Variants of a minibinder against FAD assembly factor SdhE

The starting design was an 82-residue helical minibinder, modelled against the FAD assembly factor SdhE from Alphaproteobacteria. All structures and binding outcomes described here were computed, and none was measured.

Target sequence: MEPAMTADDLDTRRRAIKIRAWRRGMREMDILIGGFVDARLDNLTAAEIADLERLLDVEDQKAFSWLCGTMAPEAGYDTPLFRQIKQFHSHSGPVNV

Starting design: MTAEEILEKMGPAKHFGIVVLVLLRMWAKKLERMKKNGRVSKEEVERERRNQERIKRWVLSQFRAFLRKNGKEKYFDLLLNA

This is the structural model for those sequences.
Amino acid sequence: MEPAMTADDLDTRRRAIKIRAWRRGMREMDILIGGFVDARLDNLTAAEIADLERLLDVEDQKAFSWLCGTMAPEAGYDTPLFRQIKQFHSHSGPVNV
Amino acid sequence: MTAEEILEKMGPAKHFGIVVLVLLRMWAKKLERMKKNGRVSKEEVERERRNQERIKRWVLSQFRAFLRKNGKEKYFDLLLNA
């Protein structure tokens, strides 16, 4: 569902995401998600923001396994946003398709 | 062998290998930025270094186990020394 969002609401959620991405407690997730957030957050759509918020709620070890490719993401988490994060860190992202 | 060549030989573990290299690079960059920042004490830098080592050991143990599961453990040291 695409909620109706004001500019203030979206800015508030962006600020919260920056804090959450860098304070996940596993450090490797801080770097993987926080690095992406620092580079791309201002360019994400409202739908991508919502997907990112849901991803930030996932347990760090589970999310890490998805980003590393050791486990497939659960249904609902294999989104265009998730794939952007994975490709952001990959030198050879397209080569594996 | 280059890091890229080693990664290509890892099969299903290639993406994990890429993540490992990104993490190692970014951890090193974070420490260098902290050392150059005049508002960050030597004690804070050392605390960050110890925390990175703890997390790195966990990540590398997971990576090595995944390589072994896929018959690719021989590439662990090759990648880390590339």
């Amino acid at each position: 569902m695409e909620p109706a969002m004001t500019a203030d609401d979206l800015d508030t959620r962006r600020r919260a995401i920056k804090i959450r991405a860098w304070r996940r407690g596993m450090r490797e997730m801080d770097i993987l998600i926080g690095g992406f957030v620092d580079a791309r957050l201002d360019n994400l759509t409202a739908a991508e923001i919502a997907d990112l918020e849901r991803l930030l709620d996932v347990e760090d070890q589970k999310a890490f396994s998805w980003l590393c490719g050791t486990m497939a993401p659960e249904a609902g988490y294999d989104t265009p946003l998730f794939r952007q994060i994975k490709q952001f860190h990959s030198h050879s992202g397209p080569v594996n398709v | 062998m280059t890091a890229e060549e080693i990664l290509e030989k890892m099969g299903p573990a290639k993406h994990f290998g890429i993540v490992v290299l990104v993490l190692l690079r970014m951890w090193a960059k974070k420490l260098e930025r902290m050392k150059k920042n005049g508002r960050v004490s030597k004690e804070e830098v050392e605390r960050e270094r110890r925390n990175q080592e703890r997390i790195k050991r966990w990540v590398l143990s997971q990576f090595r186990a995944f390589l072994r599961k896929n018959g690719k453990e021989k590439y662990f040291d090759l990648l880390l020394n590339a």

The binder lay against the target mainly through helix 2. Its Val19, Leu23, Met26 and Trp27 covered a largely nonpolar surface around target Ile31, Leu32 and Phe64. Binder Phe16 rested against target Phe64, Cys68 and Thr70 and shared a backbone hydrogen bond with Cys68, while binder His15, Ile18 and Val22 met target Lys86, Ser90 and His89, respectively. From helix 3, Ile55 reached target Arg27, Trp58 and Val59 reached Phe64, and Phe66 reached Thr70.

The first variant examined was H15Q/N51E, and predicted binding was enhanced. Binder His15 had leaned on target Lys86; Gln15 kept that contact, added Cys68 and hydrogen bonded to the backbone of Leu67. In helix 3, Asn51 had lacked a steady partner, whereas Glu51 just reached target Arg27. Either the new hydrogen bond or the complementary charge could have helped, and both changes were carried forward as the current lead.

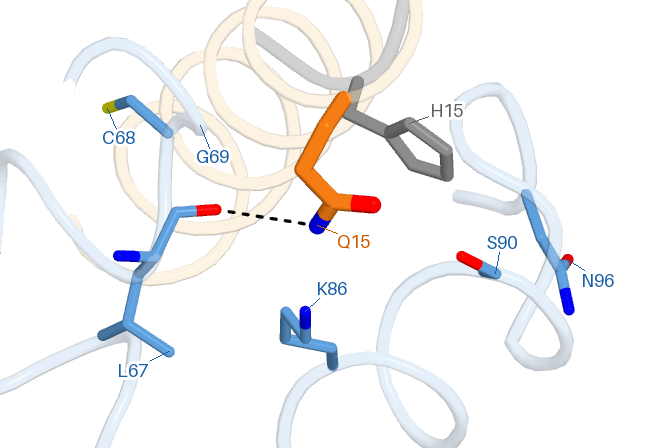
H15Q, with the old side chain in gray, the new one in orange, and target residues including Leu67, Cys68 and Lys86 in blue. In every panel, a dashed line is a polar contact in that particular model; the discussion ignores those that don't recur across predictions.

Introduced into this lead, I18H was a large improvement for predicted binding. Binder Ile18 had lain against target His89 and Ser90, and His18 retained only Ser90, so the contacts alone did not explain the gain. A polar side chain may have suited this polar stretch better than a hydrocarbon did. The variant became the current lead.

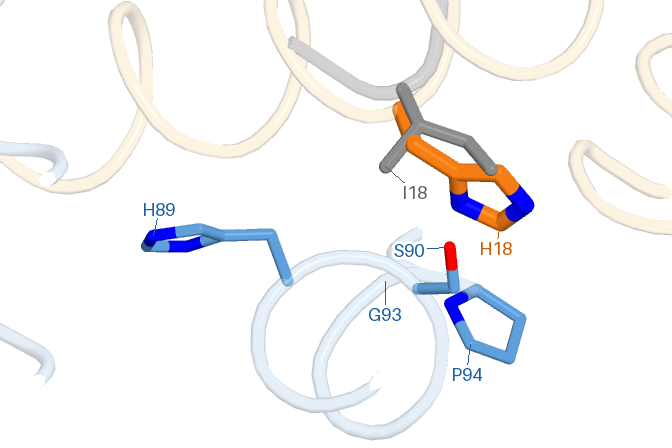
I18H beside target His89, Ser90, Gly93 and Pro94.

After F66T, the binder was expected to bind more loosely. The Phe66 ring on helix 3 had rested on target Thr70, which the shorter threonine only grazed. The position probably needed a larger nonpolar surface to cover this target loop, and Phe66 stayed.

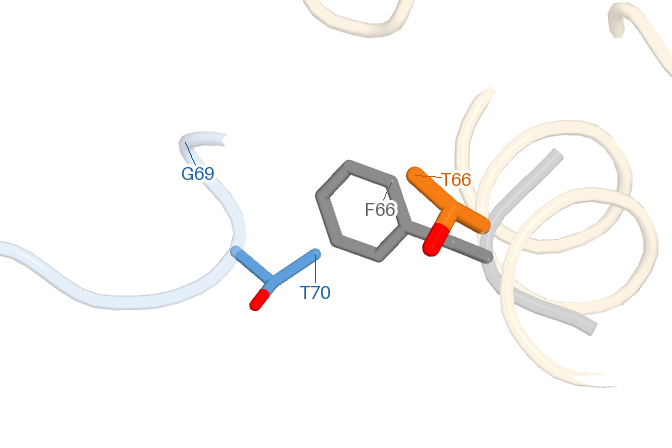
F66T beside target Gly69 and Thr70.

Modelled binding after A82M remained comparable. Neither alanine nor methionine at the binder's C-terminus made a lasting contact with the target, so the longer side chain apparently had nothing to engage. The change was not kept.

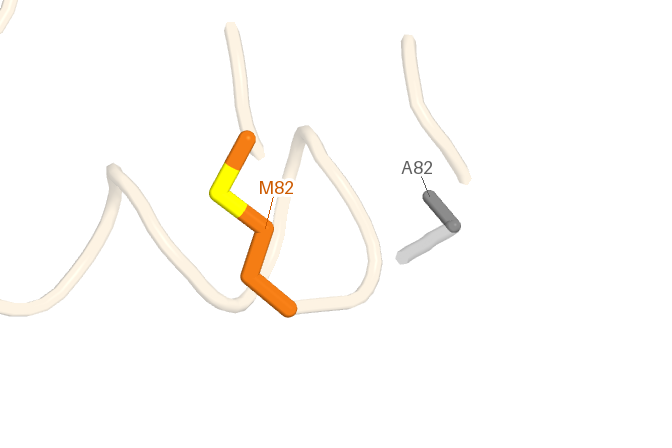
A82M, with the old binder laid onto the new pose and no target residue near enough to be drawn.

Judged against the current lead, L21F/I55F conferred greatly diminished predicted binding. Binder Leu21 had made no steady target contact, and Phe21 merely brushed Gly93. Binder Ile55 had touched target Arg27 and Glu28, while Phe55 kept only Arg27. The rings added bulk with little new contact in return, but the loss could not be assigned to either one. Both were dropped.

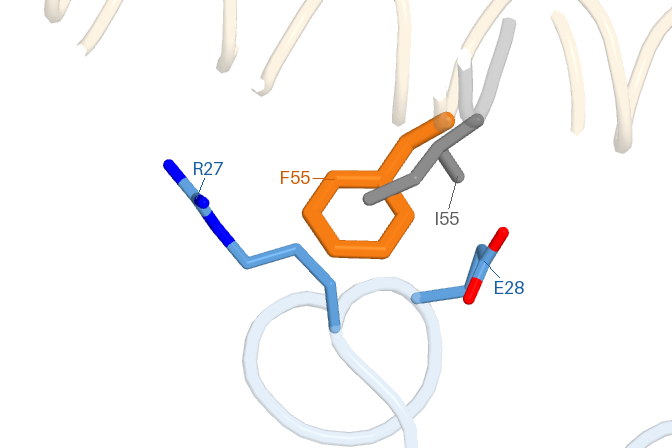
I55F beside target Arg27 and Glu28.

Q15Y was examined next, and computed binding was sharply diminished. In the current lead, Gln15 lay against target Cys68 and now hydrogen bonded to Ser90. Tyr15 lost that bond and made only glancing contact with target Leu67, Cys68 and Ser90, although binder Val19 gained contact with target Phe64. Tyrosine seemed unable to settle where the flexible amide had, and Gln15 was retained.

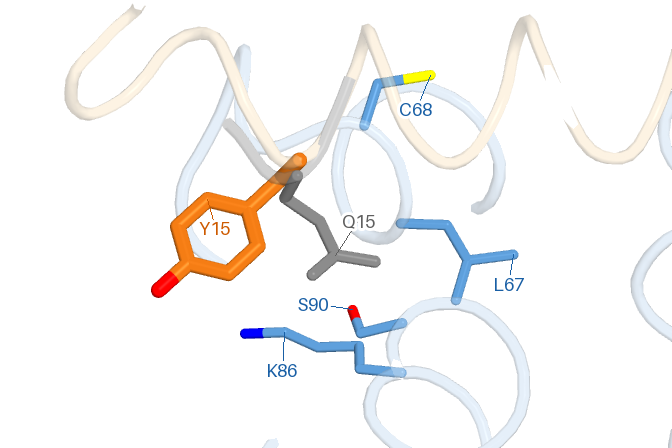
Q15Y among target Leu67, Cys68, Lys86 and Ser90.

Introduced into the current lead, F16S was a severe setback for predicted binding. Binder Phe16 had covered target Cys68 and Thr70 while bonding to the Cys68 backbone; with serine, the binder could not be placed reliably on the target. Serine has the same backbone groups, which suggested that the ring's packing was what held them in position. The lead was unchanged.

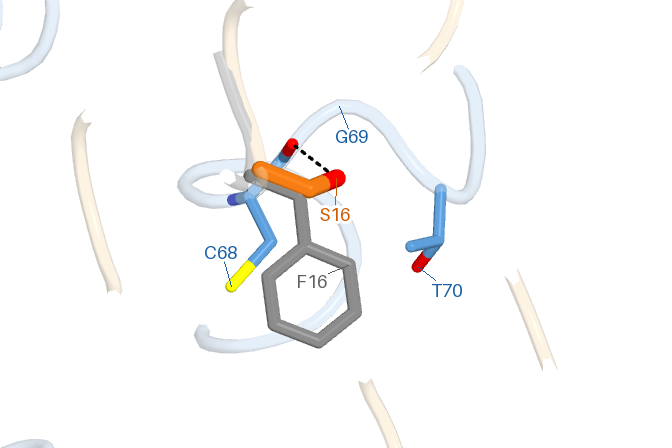
F16S beside target Cys68, Gly69 and Thr70.

After Q15V, the binder was predicted to bind far more loosely. Val15 still touched target Cys68, but its side chain could not replace the hydrogen bond from Gln15 to target Ser90. A contact gained between binder Phe16 and target Phe64 did not compensate. The short, branched side chain probably lacked the reach and polarity useful here, and the variant was set aside.

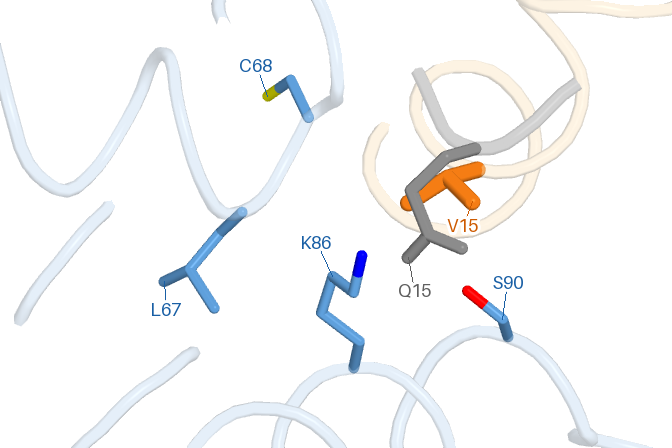
Q15V among target Leu67, Cys68, Lys86 and Ser90.

Predicted binding after V22F improved. Binder Val22 had reached only target His89, whereas Phe22 spanned Ile31, Leu32, Phe88 and His89. The ring appeared to fill a mostly nonpolar space between target helices that valine had left open. Elsewhere, binder Gln15 gained a hydrogen bond to the target Lys86 backbone and binder Arg25 gained one to Ser92, while binder Trp27 lost contact with Glu28. This variant became the current lead.

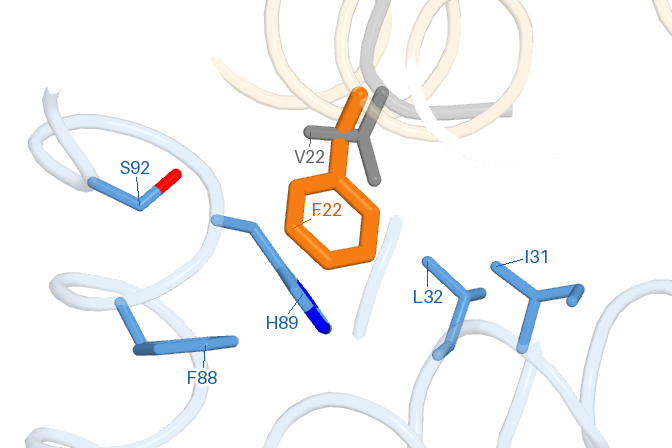
V22F among target Ile31, Leu32, Phe88, His89 and Ser92.

Judged against this new lead, I55Y conferred essentially no change in modelled binding. Tyr55 kept the isoleucine's contact with target Arg27 but not with Glu28. The salt bridges from binder Glu48 and Glu51 to Arg27 disappeared, and target Glu28 exchanged binder Val59 for Trp27 as a neighbour. An aromatic ring was therefore tolerated at position 55, and those salt bridges may have contributed little on balance. Ile55 stayed.

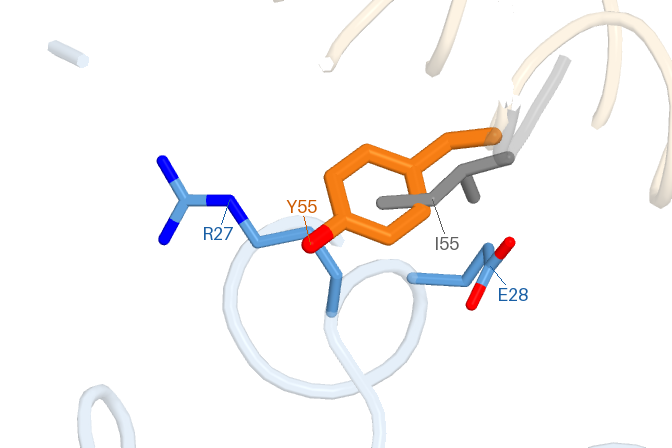
I55Y beside target Arg27 and Glu28.

When F16N was examined, predicted binding was greatly diminished. In place of the Phe16 contacts with target Cys68 and Thr70, there was no dependable bound arrangement to inspect. Asparagine is larger than serine but still polar, so the result supported the inference that this site needed a broad nonpolar face. The change was rejected.

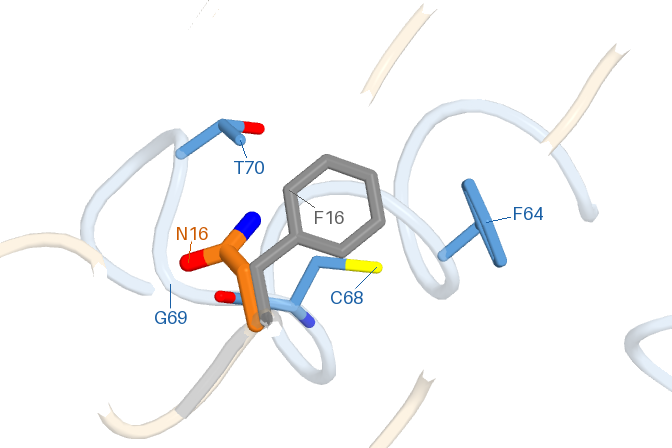
F16N laid onto the earlier design's pose, with target Phe64, Cys68, Gly69 and Thr70.

Placed in the current lead, F66D was a setback for computed binding. Asp66 still met target Thr70, as the phenylalanine had, while binder Gln15 left target Lys86 to hydrogen bond with the backbones of Trp66 and Leu67. Simply touching Thr70 was evidently not enough. Like threonine, aspartate probably offered too little nonpolar surface, and Phe66 was kept.

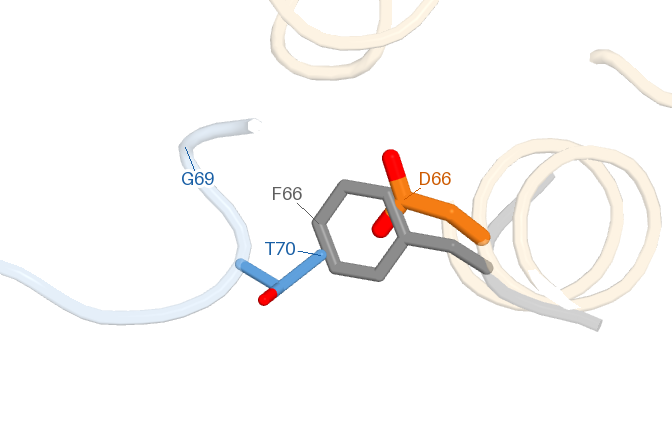
F66D beside target Gly69 and Thr70.

After K29T, the binder was expected to bind much as before. Lys29 on helix 2 had skimmed target Val95 and Asn96, and Thr29 skimmed Val97 instead. The hydrogen bond from binder Arg25 to target Ser92 was also lost. These contacts with the target's C-terminal tail seemed to matter little, and the change was not carried forward.

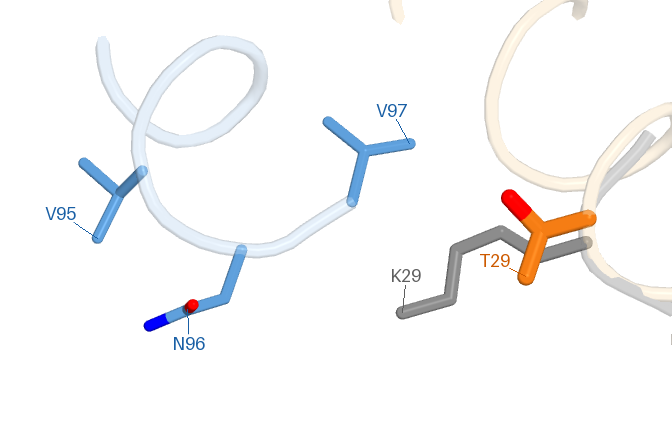
K29T beside target Val95, Asn96 and Val97.

Predicted binding after H18N remained comparable. In the current lead, His18 lay against target Ser90 and hydrogen bonded to its backbone; Asn18 stayed against Ser90 but bonded to the backbone of His91. Binder Ala3 and Leu7 also met His91, binder Gln15 switched its bond from target Lys86 to Leu67, and binder Arg25 lost Ser92. Either polar side chain seemed able to serve this stretch of target backbone. His18 was retained.

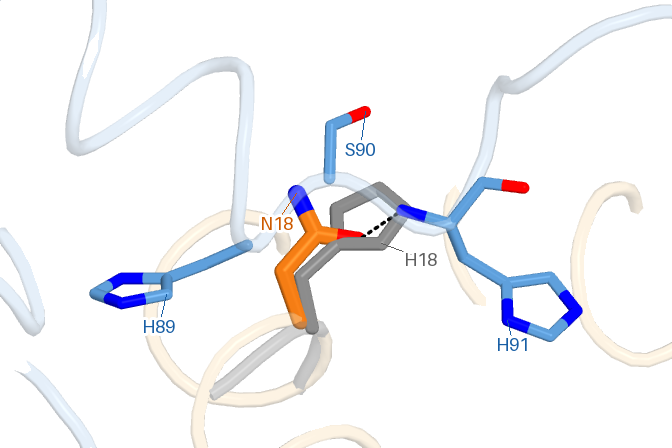
H18N beside target His89, Ser90 and His91.

Compared with the current lead, F16T conferred much weaker predicted binding. The packing of binder Phe16 on target Cys68 and Thr70 again gave way to a complex that could not be modelled with confidence. Threonine's methyl group was apparently no substitute for the ring, and Phe16 stayed.

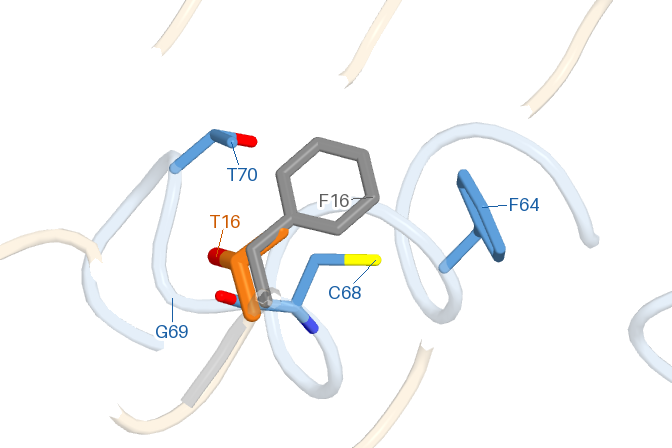
F16T laid onto the earlier design's pose, with target Phe64, Cys68, Gly69 and Thr70.

The pair Q15W/W58H was examined, and modelled binding was largely unaffected. Trp15 lay against target Lys86 but lacked the glutamine's hydrogen bond and its Cys68 contact. Binder Trp58 had covered target Met26, Glu28 and Phe64, whereas His58 only grazed Glu28. Binder Val19 gained target Phe64 and Leu67, binder Trp27 regained Glu28, and binder Arg25 lost Ser92. The new packing may have offset the losses, though neither change was tested alone. The pair was not adopted.

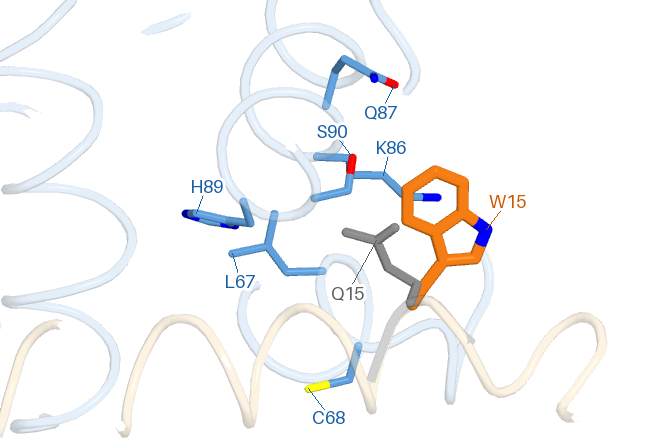
Q15W among target residues including Leu67, Cys68, Lys86 and Ser90.

The best design overall was H15Q/I18H/V22F/N51E. It was predicted to bind far better than the starting design, and its interface was modelled with confidence.

Final design: MTAEEILEKMGPAKQFGHVVLFLLRMWAKKLERMKKNGRVSKEEVERERREQERIKRWVLSQFRAFLRKNGKEKYFDLLLNA

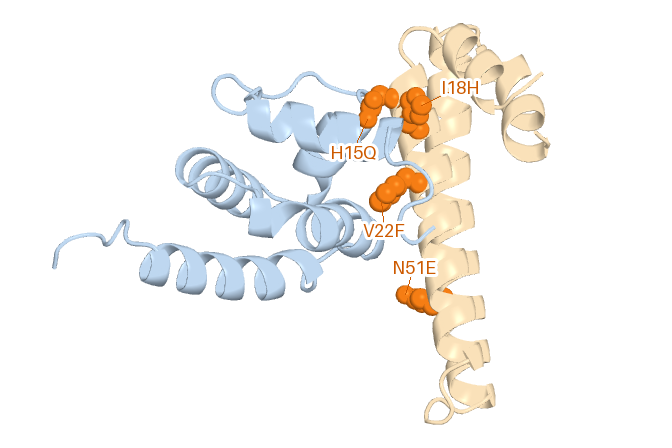
The whole final complex, with the target in pale blue, the binder in pale orange, and the side chains that differ from the start as orange spheres.

The predictions favored a binder whose helix 2 carried the interface with a nonpolar core and polar edges. They called for phenylalanine at position 16, against target Cys68 and Thr70, and preferred it to valine at position 22, among target Ile31, Leu32, Phe88 and His89. Binder Val19, Leu23, Met26 and Trp27 completed that core but were never varied. Position 18 did best with a polar side chain able to bond to the target backbone near Ser90, with histidine and asparagine about equal. Glutamine was the best-supported choice at position 15, although it arrived together with Glu51, and tryptophan was tolerated alongside W58H.

On helix 3, the predictions favored phenylalanine at position 66 over target Thr70, and accepted isoleucine or tyrosine at position 55 beside target Arg27. The changes at binder positions 29 and 82 made little difference. The choices to avoid for predicted binding were small polar residues at 16, threonine or aspartate at 66, tyrosine or valine at 15, isoleucine at 18, and the combination L21F/I55F.